The target is a polyketide cyclase / dehydrase and lipid transport protein from Actinomycetes, or possibly one domain of it.

Target sequence: MADQSFAFRFDPRYRIAALPFGIWPSRCGVDVGADRLTARFGPWRLETALENVAEVTITGPYQFIKTAGAAHLSIADRGLTFATNGDRGVCLQFQTPVPGIEPTGRLRHPSLTVTVADCDALAAALREHLA

Starting binder sequence: DELVEELVEVIDEDEEKAEEIFLKLLAENNPEAMIKILEITWHNIKNPKQKKEFSAIVRFFLEIQAAVDPELAALLKKKLEELEAELEEEEEES

Folding the sequences together gives this model.
Amino acid sequence: MADQSFAFRFDPRYRIAALPFGIWPSRCGVDVGADRLTARFGPWRLETALENVAEVTITGPYQFIKTAGAAHLSIADRGLTFATNGDRGVCLQFQTPVPGIEPTGRLRHPSLTVTVADCDALAAALREHLA
Amino acid sequence: DELVEELVEVIDEDEEKAEEIFLKLLAENNPEAMIKILEITWHNIKNPKQKKEFSAIVRFFLEIQAAVDPELAALLKKKLEELEAELEEEEEES
């Protein structure tokens, strides 16, 4: 059984803003293996068991650029967002919050949003592993 | 440095070369290189509205960077704030 890999869709504005952080398109992706899920976002990553995924939804648009009111944040209520566009993404809810980016593992994320190019395909692949 | 300026020149034209240059810049995990990339990228944006959009997206990524490496995030944020202040002064004088 071959693993499935899902590339991110980069809005040109995000691509330029991502350069200082080492977030380059070829270093980003969501890998769905036999029993593991890995989200790679430049130098950052989150990995968990597929059985830990409780819910999968397609979300968007997002307001990451805002002059007033609340904007979607890359970390909100400990939920993590790896975003490369403001149009669409796949939001994963976890049964057990997942350590991801903070080196000690103390910061745990109950959800992850990823702005992959083919949200429908990723969502379908993940839903095959839900009850 | 000259490698960062080369990156900006080729980023839209030769993605493979741009990635190669980028990886060379990151090989030493050098905060000064990251700050310079931020500065040069900012100055290559001509439109003030686009600079404000760039800044907002950078701040979005800075939240993650702060969780990973708060000291590096603080350095990048300080540089961004300096650039934002320059833009505000330019708009007031125009």

Every structure and outcome here comes from prediction, and none has been measured.

The first variant carries E15Y, in the binder's second helix, and the calculation is indifferent to it. The glutamate forms a salt bridge with target R15. Tyrosine replaces this with a hydrogen bond and also reaches target W24, while binder I11 loses touch with target L19 and W24. The gains and losses may cancel, and the starting sequence remains the best design so far.

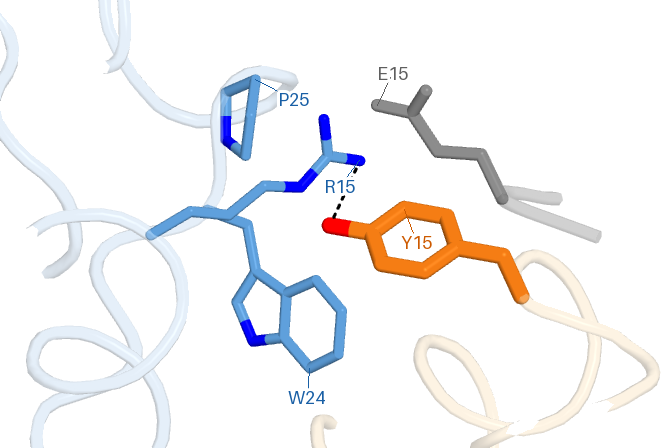
E15Y near target R15, W24 and P25, with the old side chain in gray, the new one in orange and target residues in blue. These views use one predicted model apiece and draw its polar contacts as dashes; the discussion ignores those that don't recur across predictions.

E63N, in the fourth helix, is neither favored nor disfavored. Glutamate lies against target L73 and hydrogen-bonds to S74 and to the backbone of S74 and I75. The shorter asparagine keeps only a hydrogen bond to S74, so the fuller network appears dispensable.

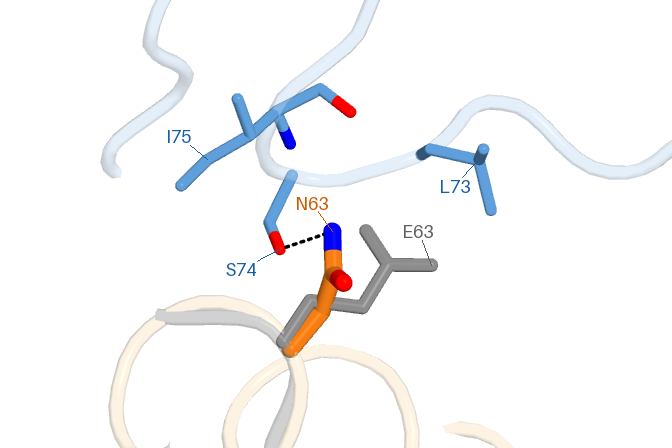
E63N beside target L73, S74 and I75.

With L23D, in the second helix, the design stays level. Leucine has no lasting contact with the target, whereas aspartate forms a salt bridge with target R27. An ion pair must repay the cost of shedding water, which may be why this one adds nothing.

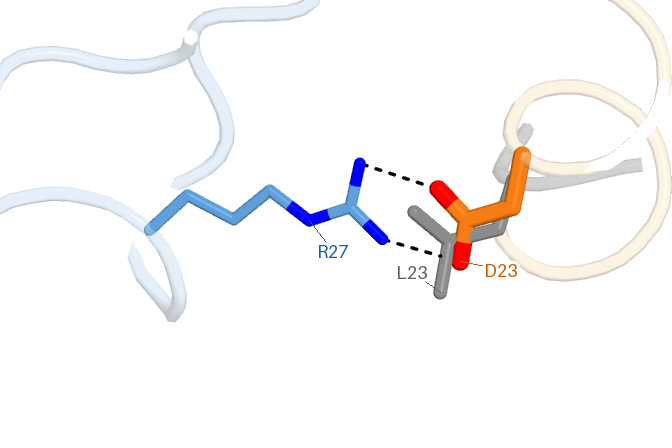
L23D and target R27.

The calculation shows no preference for E53Y, in the fourth helix. Glutamate pairs with the charge of target R13 and touches I65. Tyrosine rests against both residues, and its broad ring plausibly compensates for the lost salt bridge.

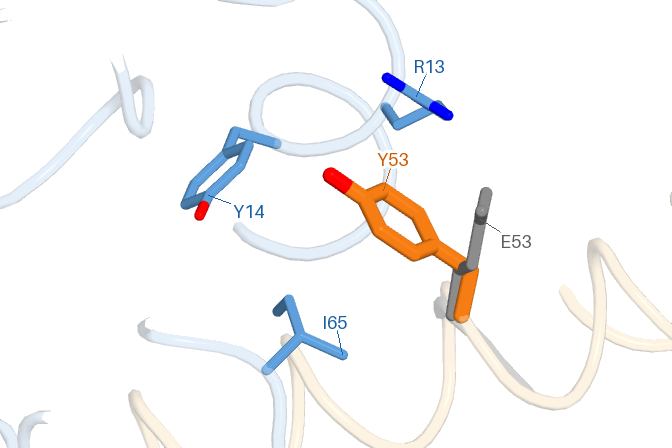
E53Y with target R13, Y14 and I65.

At the next position, F54T also makes little difference. Phenylalanine covers I16 and A17 on a target helix, and the small threonine reaches only A17. A large ring does not seem necessary here.

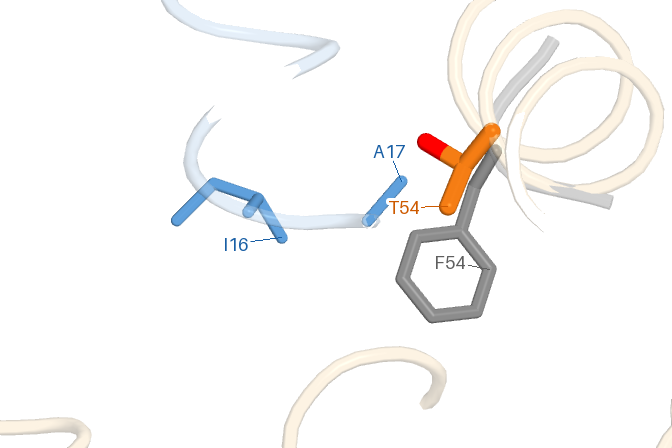
F54T facing target I16 and A17.

E15Q leaves the outcome essentially unchanged. Glutamine stays against target R15, with a hydrogen bond in place of the salt bridge, and binder I11 loses its contact with target W24. Together with the tyrosine variant, this suggests that position 15 needs no negative charge.

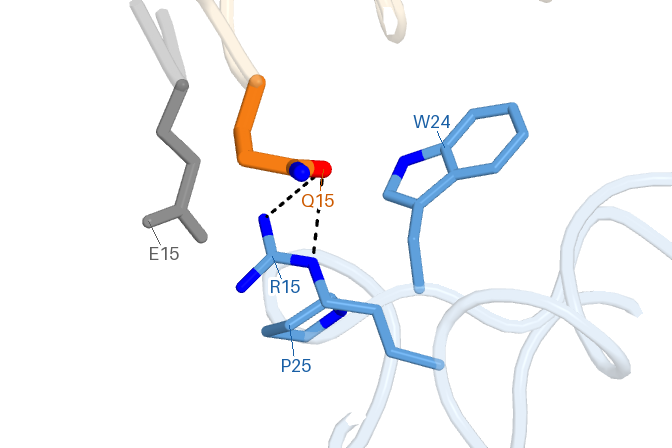
E15Q near target R15, W24 and P25.

F22H, in the second helix, comes out even with the best design so far. Like phenylalanine, histidine lies against G22 and W24 in a target loop, and it adds a hydrogen bond to the backbone of target L19. Binder L26 now touches target G22, and binder E63 touches target I75. These additions bring no net benefit, and the starting sequence is kept.

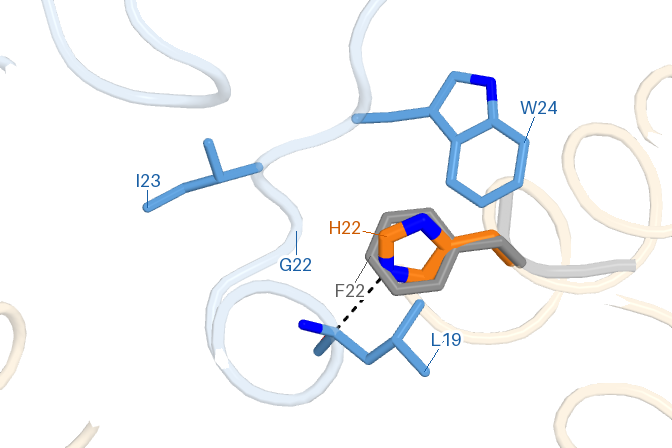
F22H beside target L19, G22, I23 and W24.

M34G, in the third helix, is favored by the calculation. Methionine only grazes target P20 and F21, and glycine just brushes P20. The new contacts arise in the binder's fourth helix, where F61 reaches target W44 and E63 reaches target I75. Glycine usually costs a helix some stability, but removing this side chain may let the binder settle more closely around the target. That is an inference, since the local contacts do not explain the gain. The variant becomes the best design so far, and G34 is carried forward.

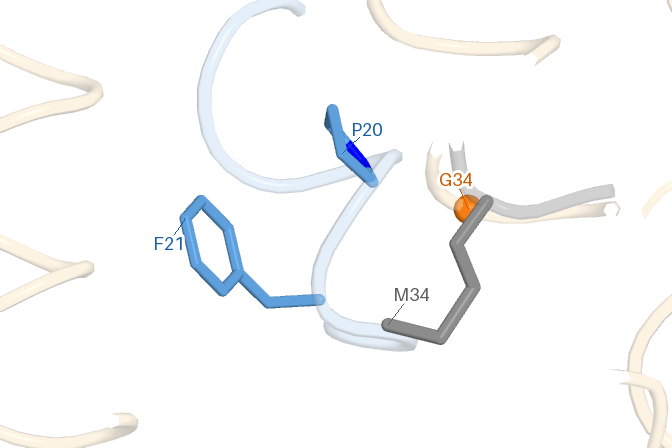
M34G opposite target P20 and F21.

On this background, A18M in the second helix has no appreciable effect. Alanine touches target W24, while the longer methionine meets L19 instead. Binder I11 loses target W24, binder L26 loses target R27, and binder E63 gives up its hydrogen bond to the target's I75 backbone. The extra bulk seems to redistribute contacts without improving the fit.

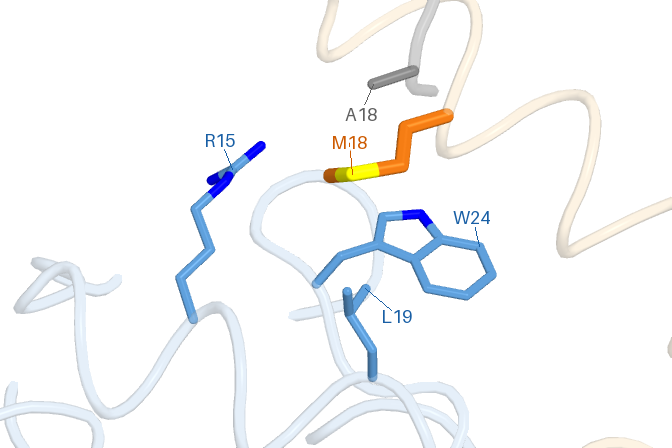
A18M among target R15, L19 and W24.

The calculation treats L76I, in the fifth helix, as an even exchange. Both isomers rest against target F21, so this nonpolar contact appears to tolerate a shift in branching.

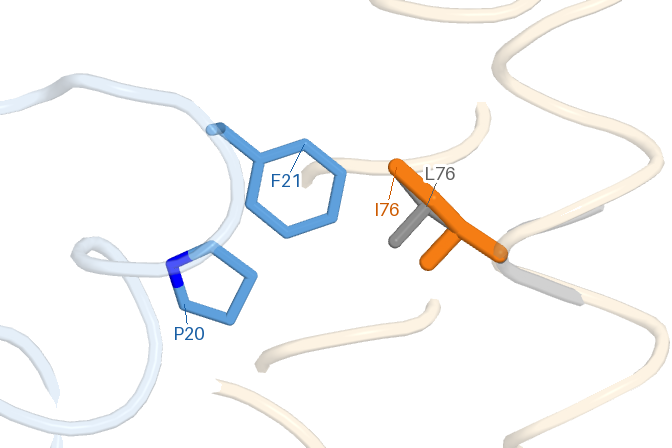
L76I near target P20 and F21.

I37F, in the third helix, is disfavored by the calculation. Both side chains touch target L19 and P20, so the larger ring finds no new partner, and binder F61 loses its contact with target W44. The added bulk may hold the binder slightly away from the target. I37 is retained.

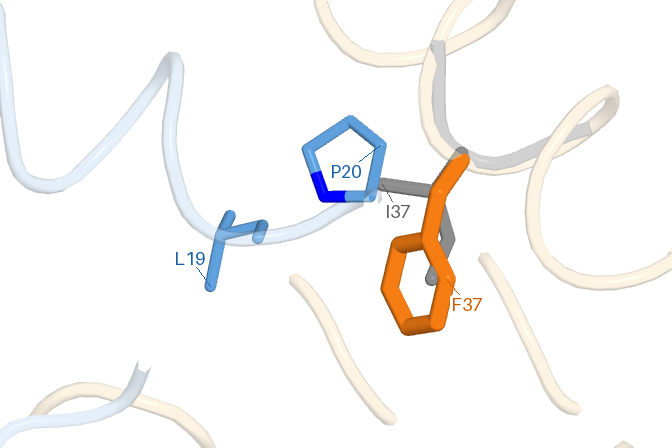
I37F against target L19 and P20.

The calculation disfavors I64M, in the fourth helix. Isoleucine sits in a largely hydrophobic pocket formed by target W44, S74, I75, L80, F82 and I101. Methionine keeps most of these partners but loses S74 and I75. Nearby, binder F60 loses both its contact and its backbone hydrogen bond with target S74, and binder F61 parts from target W44. A compact, branched side chain probably fills this pocket better than a long, flexible one, and I64 stays.

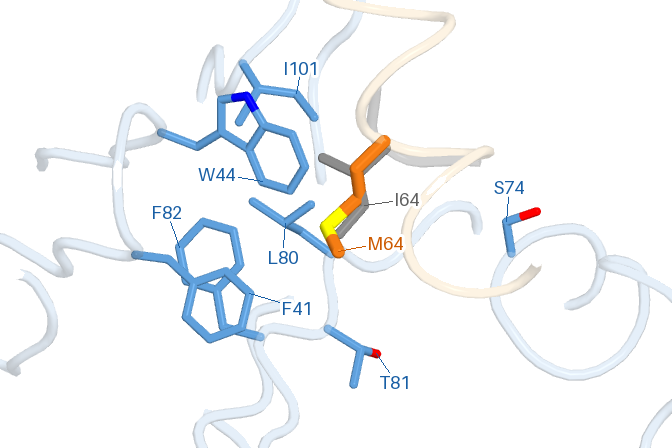
I64M among target F41, W44, S74, L80, T81, F82 and I101.

L62F, in the same helix, is likewise disfavored. Leucine and phenylalanine both meet target F21, but with the larger residue binder E63 loses a hydrogen bond to target S74, and binder F61 again loses target W44. Bringing two aromatic rings together is no guarantee of a better fit, and here it may nudge the helix out of position. L62 is kept.

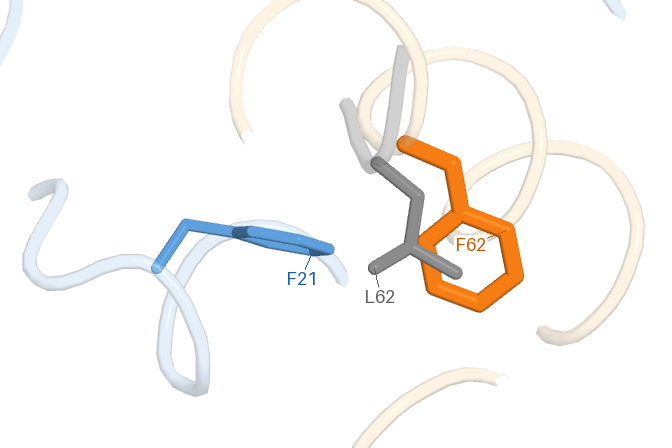
L62F next to target F21.

F22Y is favored by the calculation. In the best design so far, phenylalanine touches target L19, G22, I23 and W24. Tyrosine still lies against L19, G22 and W24, and now hydrogen-bonds to the backbone of L19, G22 and I23, while binder L26 gains contact with target G22. Its hydroxyl appears to satisfy backbone groups where the target's helix turns into a loop, without sacrificing the ring. Histidine's bond to L19 alone gave no benefit, so reach and geometry probably matter, although histidine was tried before M34G. Y22 joins G34 in the new best design so far.

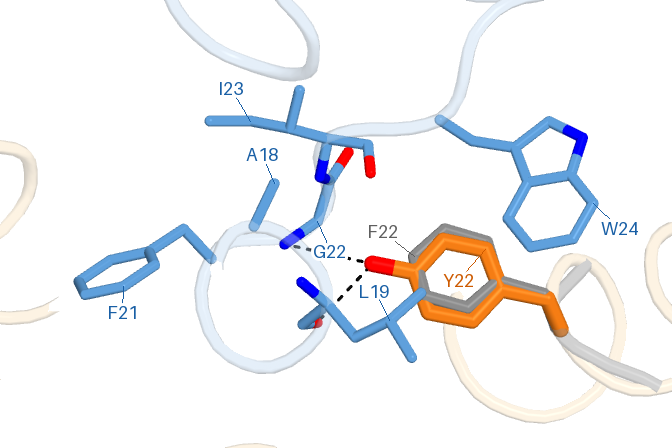
F22Y with target A18, L19, F21, G22, I23 and W24.

The same substitution in the fourth helix, F61Y, is neutral in the calculation. Either ring nestles among target A17, A18, F21, I23, F41 and W44, and tyrosine adds a hydrogen bond to the backbone of target A83. In such nonpolar surroundings, that bond may only offset the cost of burying a hydroxyl. F61 remains.

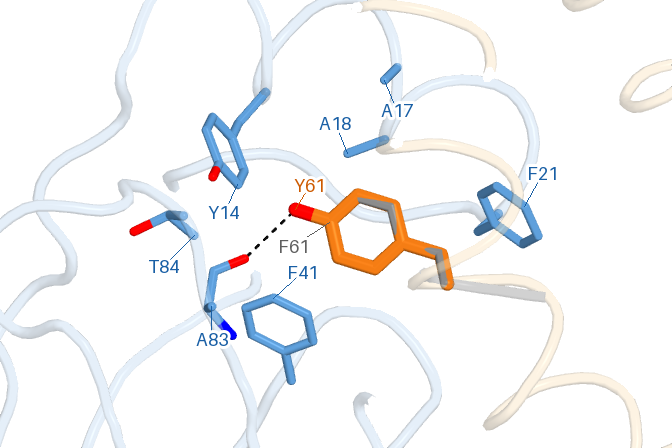
F61Y among target Y14, A17, A18, F21, F41, A83 and T84.

E19D, in the second helix, is disfavored by the calculation. Glutamate lies against target W24 and hydrogen-bonds to S26. Aspartate keeps both interactions and adds a hydrogen bond to W24, and binder I45 gains contact with target I16. However, binder Y22 loses its nonpolar contact with target L19 and its bond to the I23 backbone, and binder L26 leaves target G22. The shorter side chain may shift the binder to reach its partners, at the expense of the fit around Y22. E19 is retained.

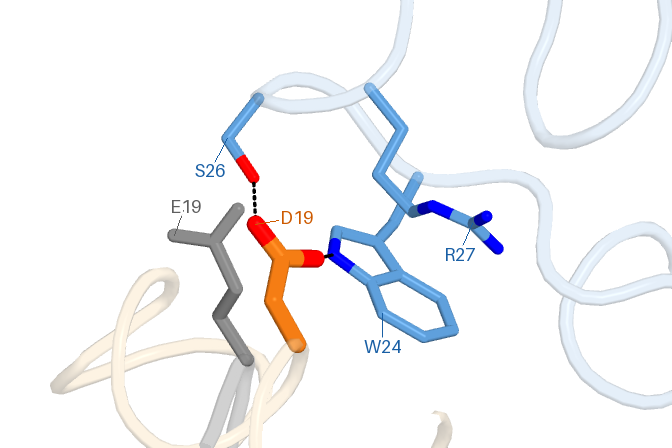
E19D near target W24, S26 and R27, with the old binder laid onto the new pose.

The best design overall combines M34G and F22Y. The calculation favors it by a wide margin over the starting design, and its interface is predicted with confidence.

Final binder sequence: DELVEELVEVIDEDEEKAEEIYLKLLAENNPEAGIKILEITWHNIKNPKQKKEFSAIVRFFLEIQAAVDPELAALLKKKLEELEAELEEEEEES

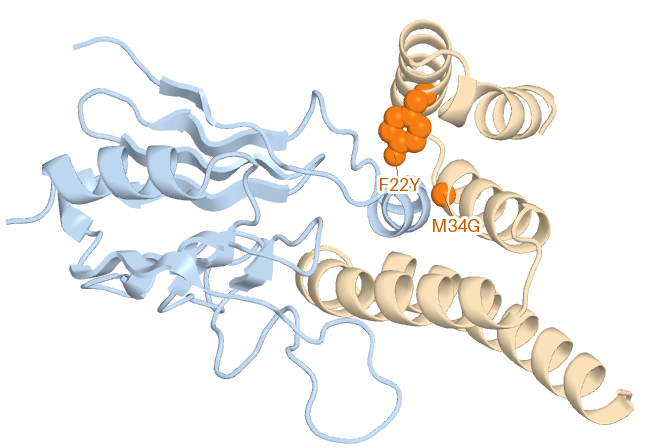
The final complex, with the target in pale blue, the binder in pale orange and the positions that differ from the start as orange spheres.

Against this target, the predictions favor a closely fitted, mostly hydrophobic interface carried by the binder's fourth helix. Binder I57, F60, F61 and I64 make its broadest contacts, although I57 and F60 were never varied. Position 61 takes either phenylalanine or tyrosine between the target's F21, F41 and W44. Isoleucine is preferred at 64 in the pocket lined by target W44, L80 and F82. Around target L19, P20 and F21, the predictions favor modest size: isoleucine at 37, leucine at 62 and glycine at 34.

On the second helix, they favor tyrosine at 22, to cover target G22 and W24 while bonding to the nearby backbone, and the longer glutamate at 19, beside target W24 and S26. Binder positions 15, 18, 23, 53, 54, 63 and 76 tolerate the substitutions tried, and no single salt bridge to target R13, R15 or R27 appears decisive. The changes to avoid, by these predictions, are phenylalanine at 37 or 62, methionine at 64 and aspartate at 19, each of which keeps most or all of its own partners while contacts elsewhere are lost.